Substitutions in a minibinder against a bacterial Ig-like domain

The target is a bacterial Ig-like domain-containing protein from an Elusimicrobiota bacterium.

Target sequence: MPKILEREQFNATQLSVDYPQQGERVISPQYTLRLSAPEGAKNVEVSIDQGDWRCCRQADGHWWYDWSGYDNGEHEIVARIETQEGGKISSEPHEFFVQL

Starting binder sequence: QNKEELKKEFEKQMEILKEIDPEKYEKVKKAYEIFLKYGDYKKAEKILEEVFEEFRNGPYGKYLPKIWKMIEILKKLQ

Structure prediction before any mutation:
């Protein structure tokens, strides 16, 4: 079977929240997120707890966001990338816990 | 990138860590020396991953990519 050249998978390009890990307890009032995005991503953004989209910075092969000002409890992150064509692809929600 | 260049880059980042957090520097230095002497990648990797975790829970986010780069260099030297 020639897979249909995996055209549907073009939109499933790996975009992930690497840190915090799923279920990790964030224990500091400041935490640096790390995200992975496919080569060629134009911009990586995060929305935390369904909030505004915030730009991540690219450094050393990954994307990073310095997060602060949060409360104890469960939180979720959704990541989003802008493709070279200008479209947007979002990750599944990534859940973790803050225990200050 | 040859192994001597990788070692020099690792050691450069390690000396920067010394300025930021001398206690974590000593921990990383010991792990690196054990790796160089015995080839124990898993032990050295574990120590660096612990340092990375400690740093991502704190105000050192601008240095965090370099700590991760140290982990990646160690993997390449394996």
């Amino acid at each position: 079977m020639p897979k249909i050249l995996e055209r549907e998978q073009f939109n499933a390009t790996q975009l992930s929240v690497d840190y915090p890990q799923q279920g990790e307890r964030v224990i500091s009032p400041q935490y640096t997120l790390r995200l992975s995005a496919p080569e060629g991503a134009k911009n990586v953004e995060v929305s935390i707890d369904q909030g505004d989209w915030r730009c991540c910075r690219q450094a050393d092969g990954h994307w990073w966001y310095d997060w602060s000002g949060y409360d104890n409890g469960e939180h979720e992150i959704v990541a989003r990338i802008e493709t070279q064509e200008g479209g947007k692809i979002s990750s599944e929600p990534h859940e973790f816990f803050v225990q200050l | 990138q040859n192994k001597e260049e990788l070692k020099k880059e690792f050691e450069k980042q390690m000396e920067i860590l010394k300025e930021i957090d001398p206690e974590k520097y000593e921990k990383v230095k010991k792990a690196y020396e054990i790796f160089l002497k015995y080839g124990d990648y898993k032990k050295a990797e574990k120590i660096l991953e612990e340092v990375f975790e400690e740093f991502r829970n704190g105000p050192y986010g601008k240095y965090l990519p370099k700590i991760w780069k140290m982990i990646e260099i160690l993997k390449k030297l394996q």

All structures and binding changes described here are computational predictions, not experimental observations.

1. Glutamine in place of Asn57, in the binder's loop between helices 3 and 4, comes out ahead of the starting design in the prediction. Asparagine hydrogen-bonds to the backbone of target Ile27 and rests against Ile27, Ser28 and Tyr31. Glutamine keeps that bond, adds bonds to the backbone of Arg25 and Ser28, and lies against Val26 and Tyr31. Binder Gly58 also gains a backbone hydrogen bond to Ser28. The extra methylene probably lets the amide reach more of the target loop. This mutant becomes the reference, the running best against which new mutants are compared.

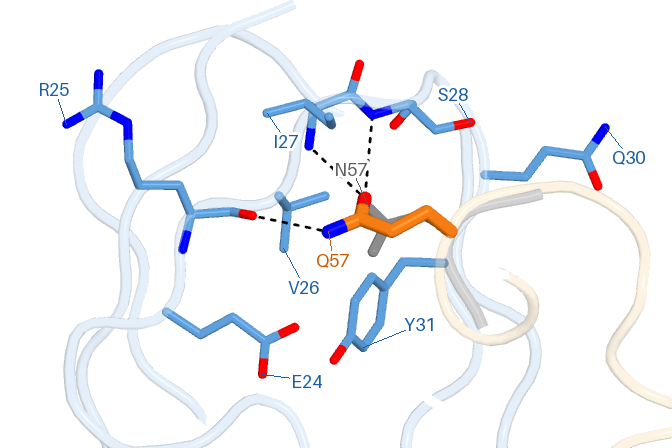
Glutamine in place of Asn57 beside target residues 24 to 28, Gln30 and Tyr31, with the old side chain gray, the new one orange and the target's residues blue. Each close-up shows one of several predicted models, with close polar atoms joined by dashes; the text counts only contacts that most of the models share.

2. Tyrosine in place of Phe52 (helix 3), together with aspartate in place of Glu72 (helix 4), scores far below the reference. Phe52 normally nestles against target Tyr19 and Trp64, while Glu72 only grazes target His62. The mutant has no reliably predicted binding mode. A hydroxyl may be hard to accommodate in that aromatic patch, but neither substitution is tested alone.

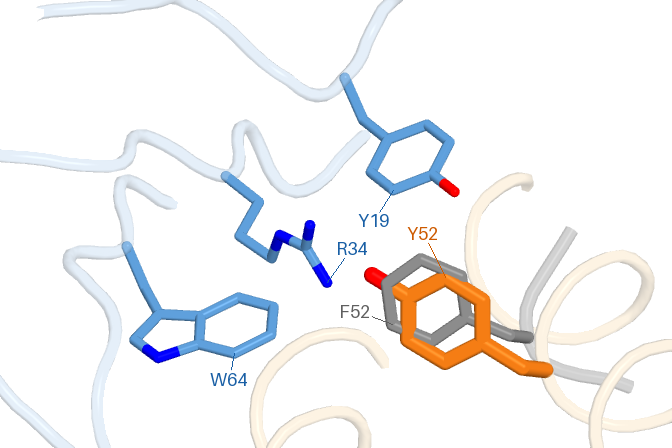
Tyrosine in place of Phe52, with target Tyr19, Arg34 and Trp64.

3. Phenylalanine in place of Tyr63, in helix 4, is expected to reduce affinity sharply. Neither ring makes a lasting contact with the target, and the one interface change is an added hydrogen bond from binder Trp68 to target His62. The contacts do not explain this loss.

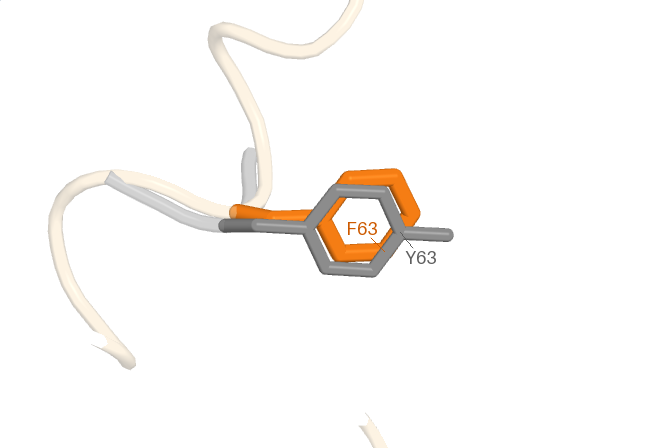
Phenylalanine in place of Tyr63, with no target residue close enough to draw.

4. With glycine in place of Ala31, in helix 2, the prediction is essentially unchanged. Neither residue engages the target. Glycine tends to destabilize helices, but no such cost is apparent here, and the reference keeps alanine.

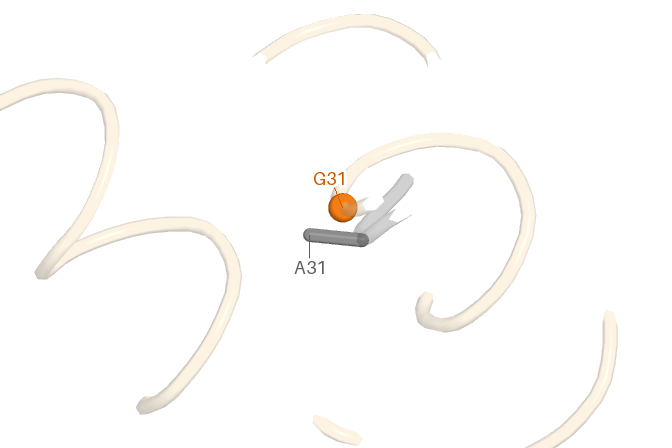
Glycine in place of Ala31, with no target residue in range.

5. Aspartate in place of Phe52 and valine in place of Arg56, both in helix 3, come out far behind in the prediction. In the reference, Arg56 lies against target Tyr19 and Tyr31, forms a salt bridge with Glu24, hydrogen-bonds to Tyr31 and pairs its backbone with that of Thr32. The model cannot place the mutant with confidence. Valine lacks arginine's reach and charge, and aspartate puts a charge where Phe52 meets aromatic rings, so either could be responsible.

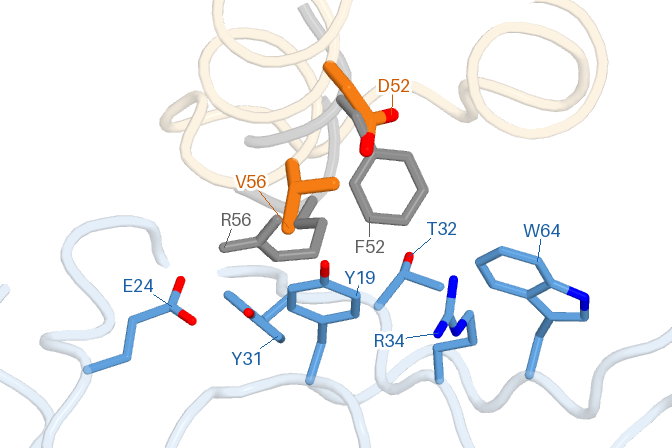
Valine in place of Arg56 and aspartate in place of Phe52, overlaid on the reference's pose with target Tyr19, Glu24, Tyr31, Thr32, Arg34 and Trp64.

6. Lysine in place of Asn2, at the start of helix 1, scores about level with the reference. The position has no persistent target contact with either side chain, which fits the lack of effect. Asn2 stays.

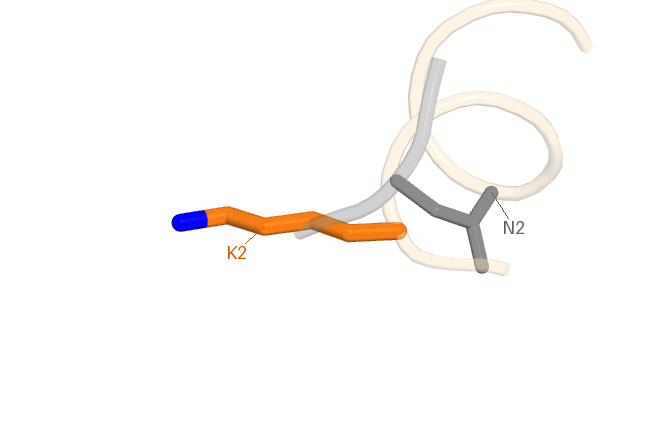
Lysine in place of Asn2, with no target residue near enough to show.

7. A mutant with tryptophan in place of Phe52 (helix 3) and glutamate in place of Lys66 (helix 4) scores below the reference. Tryptophan retains the packing with target Tyr19 and Trp64 and adds a hydrogen bond to Tyr19. Glutamate gives up lysine's salt bridge with target Asp60 and hardly meets that residue, as one might expect of like charges. Nearby, binder Gln57 gains a hydrogen bond to target Glu24, but binder Arg56 loses its backbone bond to Thr32, and Gln57 and Gly58 lose theirs to Ser28. The charge reversal, a shift caused by the larger ring, or both could account for the decline.

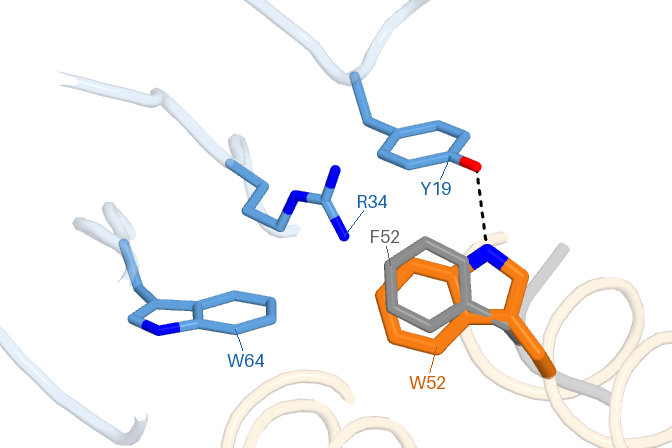
Tryptophan in place of Phe52, with target Tyr19, Arg34 and Trp64.

8. Asparagine in place of Gln57 in the loop, combined with isoleucine in place of Lys66 in helix 4, is expected to reduce affinity greatly. Asparagine holds on to the backbone of target Ile27 and to Tyr31, but the bonds to Arg25 and Ser28 disappear, including the one from binder Gly58. Isoleucine loses the salt bridge to target Asp60 and finds no other partner. The first mutant already favors glutamine at 57, and losing the salt bridge plausibly adds to the cost.

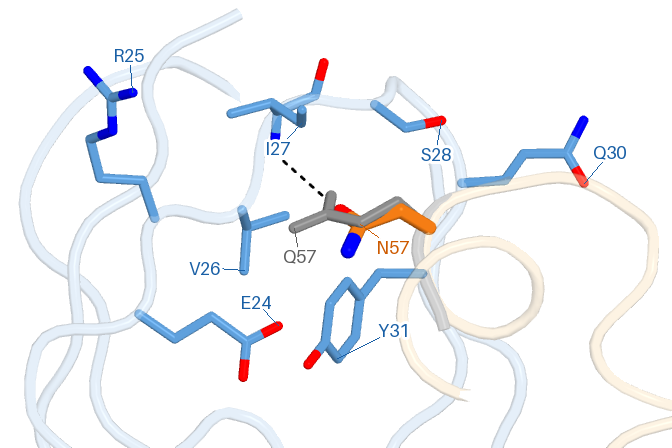
Asparagine in place of Gln57, with target residues 24 to 28, Gln30 and Tyr31.

9. Tyrosine in place of Pro59, in the same binder loop, comes out far behind in the prediction. Proline only brushes target Gln30, yet the mutant yields no dependable complex. Proline's restricted backbone may hold the loop in the shape that Gln57 and Gly58 need, or the tyrosine may simply be too bulky.

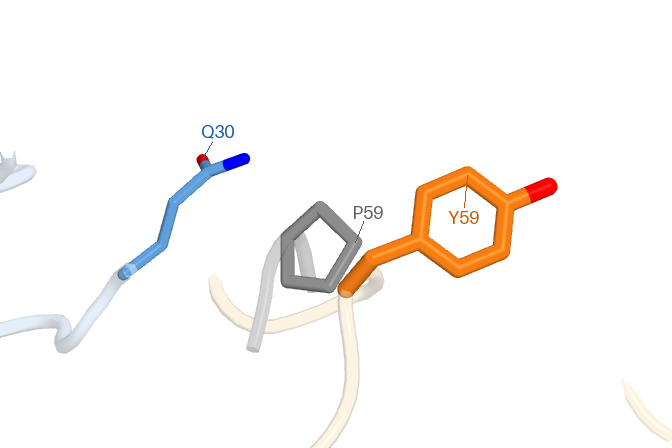
Tyrosine in place of Pro59, overlaid on the reference's pose with target Gln30.

10. Glutamine in place of Arg56, in helix 3, scores far below the reference. Its docking is too uncertain to assign new contacts. Glutamine can still donate hydrogen bonds, but it is shorter and cannot form the salt bridge with target Glu24. As the only substitution here, it shows that Arg56 matters in its own right, probably through both its charge and its reach along target Tyr19 and Tyr31.

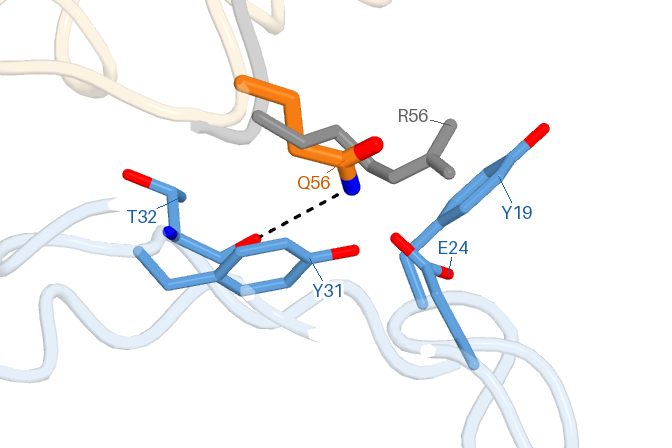
Glutamine in place of Arg56, with target Tyr19, Glu24, Tyr31 and Thr32.

11. With tryptophan in place of Arg56 (helix 3) and arginine in place of Gly58 (loop), a large reduction in affinity is expected. In the reference, the backbone of Gly58 hydrogen-bonds to target Ser28 and to the backbone of Gln30, a close approach that may leave no room for a side chain. No trustworthy arrangement emerges for the mutant. An arginine two positions along does not appear to make up for the one removed, though the separate effects are unknown.

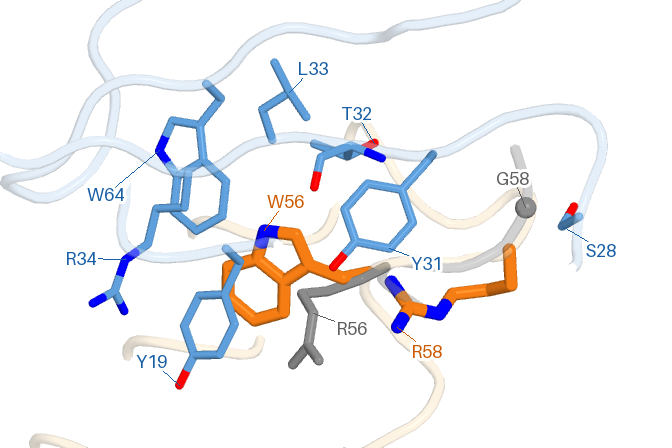
Tryptophan in place of Arg56 and arginine in place of Gly58, overlaid on the reference's pose with target Tyr19, Ser28, residues 31 to 34 and Trp64.

12. Tryptophan in place of Arg56 (helix 3), now paired with methionine in place of Pro65 (helix 4), comes out far behind in the prediction. Pro65 sits snugly against target Ala59, Asp60 and Trp64 in the reference, whereas the mutant's position on the target is unresolved. A flexible methionine may fit that spot poorly, but losing Arg56 could be enough to explain the result.

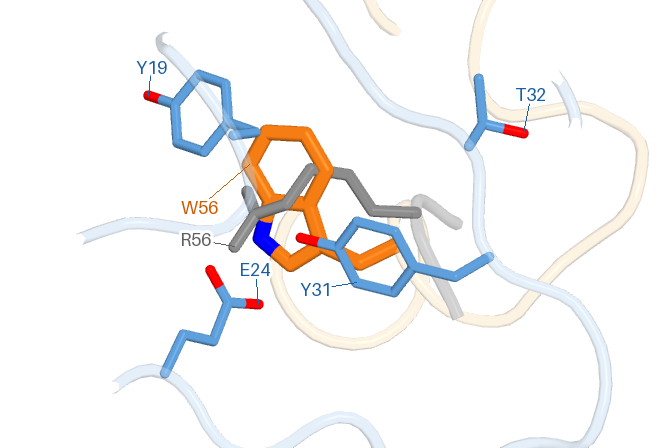
Tryptophan in place of Arg56, overlaid on the reference's pose with target Tyr19, Glu24, Tyr31 and Thr32.

13. Tyrosine in place of Arg56 (helix 3) plus aspartate in place of Glu72 (helix 4) scores far below the reference. The model settles on no convincing complex. Tyrosine could in principle stack with the target's tyrosines, but like valine, glutamine and tryptophan it offers target Glu24 no positive charge. Glu72 is only marginally in contact with target His62, although a contribution from shortening it cannot be excluded.

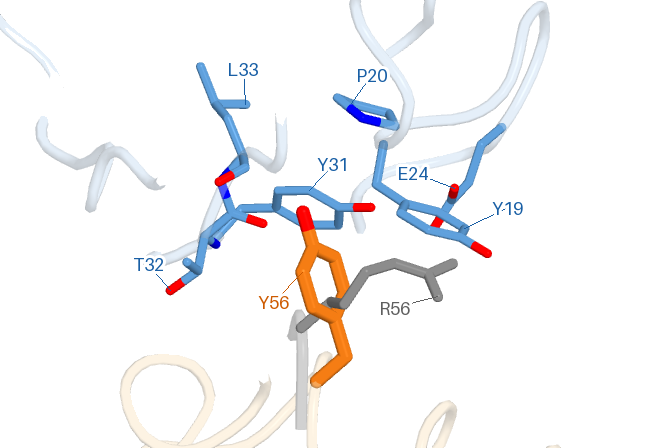
Tyrosine in place of Arg56, overlaid on the reference's pose with target Tyr19, Pro20, Glu24 and residues 31 to 33.

14. Asparagine in place of Gln57 and tyrosine in place of Gly58, neighbors in the loop, are expected to reduce affinity substantially. The reference uses these residues to grip the target loop from Arg25 to Gln30, and the mutant cannot be docked with any certainty. Asparagine at 57 still allows a defined complex in the starting design, so suspicion falls on the bulky ring replacing glycine.

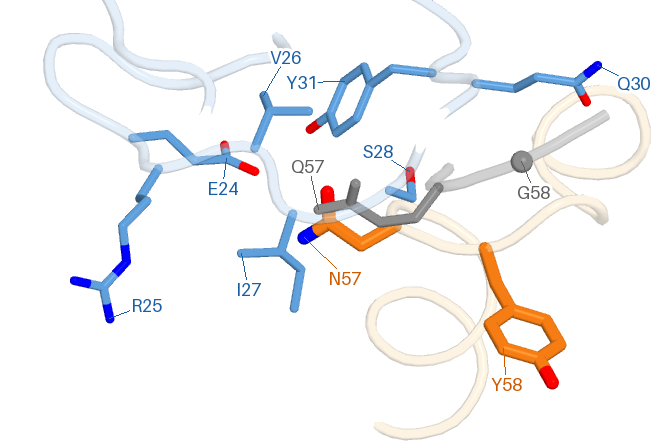
Asparagine in place of Gln57 and tyrosine in place of Gly58, with target residues 24 to 28, Gln30 and Tyr31.

15. Lysine in place of Glu53 (helix 3), together with phenylalanine in place of Tyr63 (helix 4), comes out ahead in the prediction. Neither position contacts the target consistently, before or after. Phe63 alone does much worse in mutant 3, so Lys53 makes the difference, at least when Phe63 is present. In the starting design Glu53 lies near target Glu24, so a more favorable long-range charge interaction is plausible, though no direct contact confirms it. Both substitutions carry forward in the new reference.

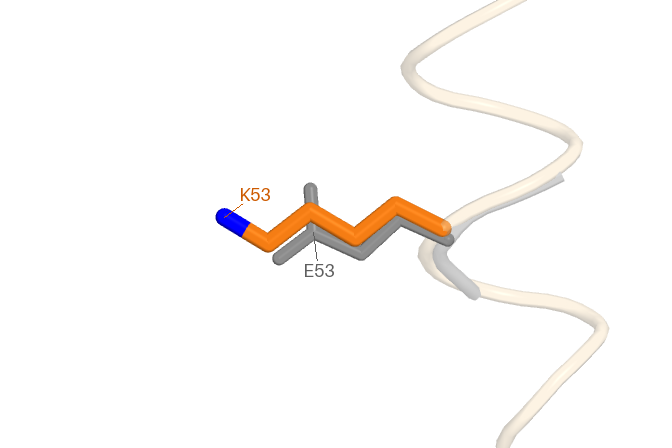
Lysine in place of Glu53, with no target residue close enough to draw.

16. Arginine in place of Lys69, in helix 4, makes no appreciable difference in the prediction. Lysine rests against target Asp60 and forms a salt bridge with it. Arginine keeps the packing and the positive charge but not the bridge, which suggests that this particular bridge is dispensable. The reference keeps lysine.

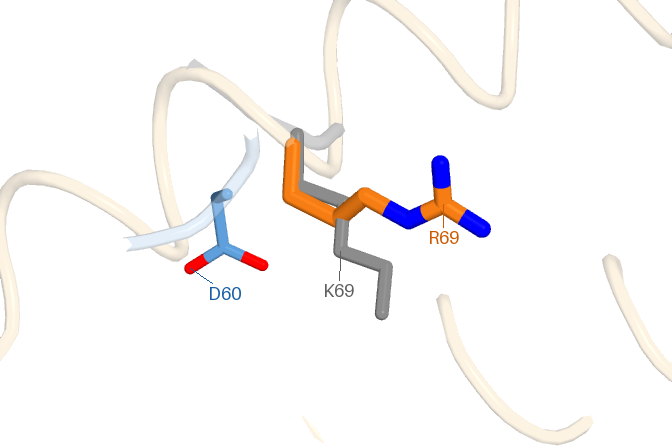
Arginine in place of Lys69, with target Asp60.

The best design overall is mutant 15, which carries Lys53, Gln57 and Phe63. It has a confidently modelled interface and comes out far ahead of the starting design in the prediction.

Final binder sequence: QNKEELKKEFEKQMEILKEIDPEKYEKVKKAYEIFLKYGDYKKAEKILEEVFKEFRQGPYGKFLPKIWKMIEILKKLQ

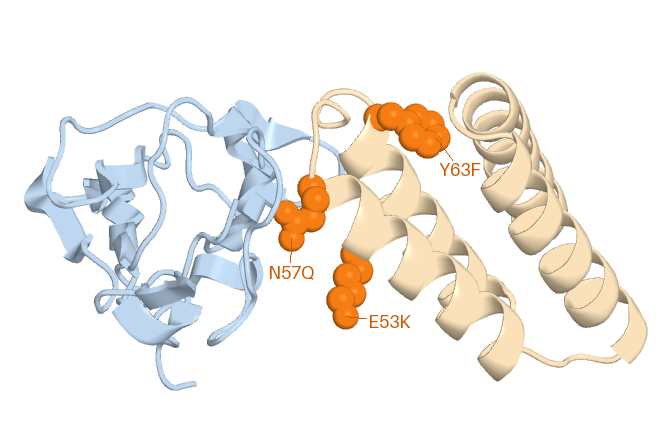
The whole final complex, with the target pale blue, the binder pale orange and the side chains that differ from the start as orange spheres.

For this target, the predictions favor a binder built around arginine at 56, which pairs with target Glu24 while lying against Tyr19 and Tyr31. Next to it, they favor glutamine at 57 to bond with the backbone of the target loop, followed by glycine at 58 and proline at 59. Phenylalanine at 52 suits the aromatic patch of target Tyr19 and Trp64, though its alternatives are only tested alongside other substitutions.

In the modelled complex, binder Leu64 and Pro65 add nonpolar packing on target Trp64, the backbone of binder Gly61 bonds to target Arg57, and binder Trp68 covers target Arg34 and His62. Positive side chains at 66 and 69 complement target Asp60, and lysine is preferred at 53 in the company of Phe63.

The predictions argue against replacing Arg56 with an uncharged residue, shortening Gln57, putting bulky side chains at 58 or 59, or introducing Phe63 on its own. More tentatively, they also disfavor removing the positive charge at 66.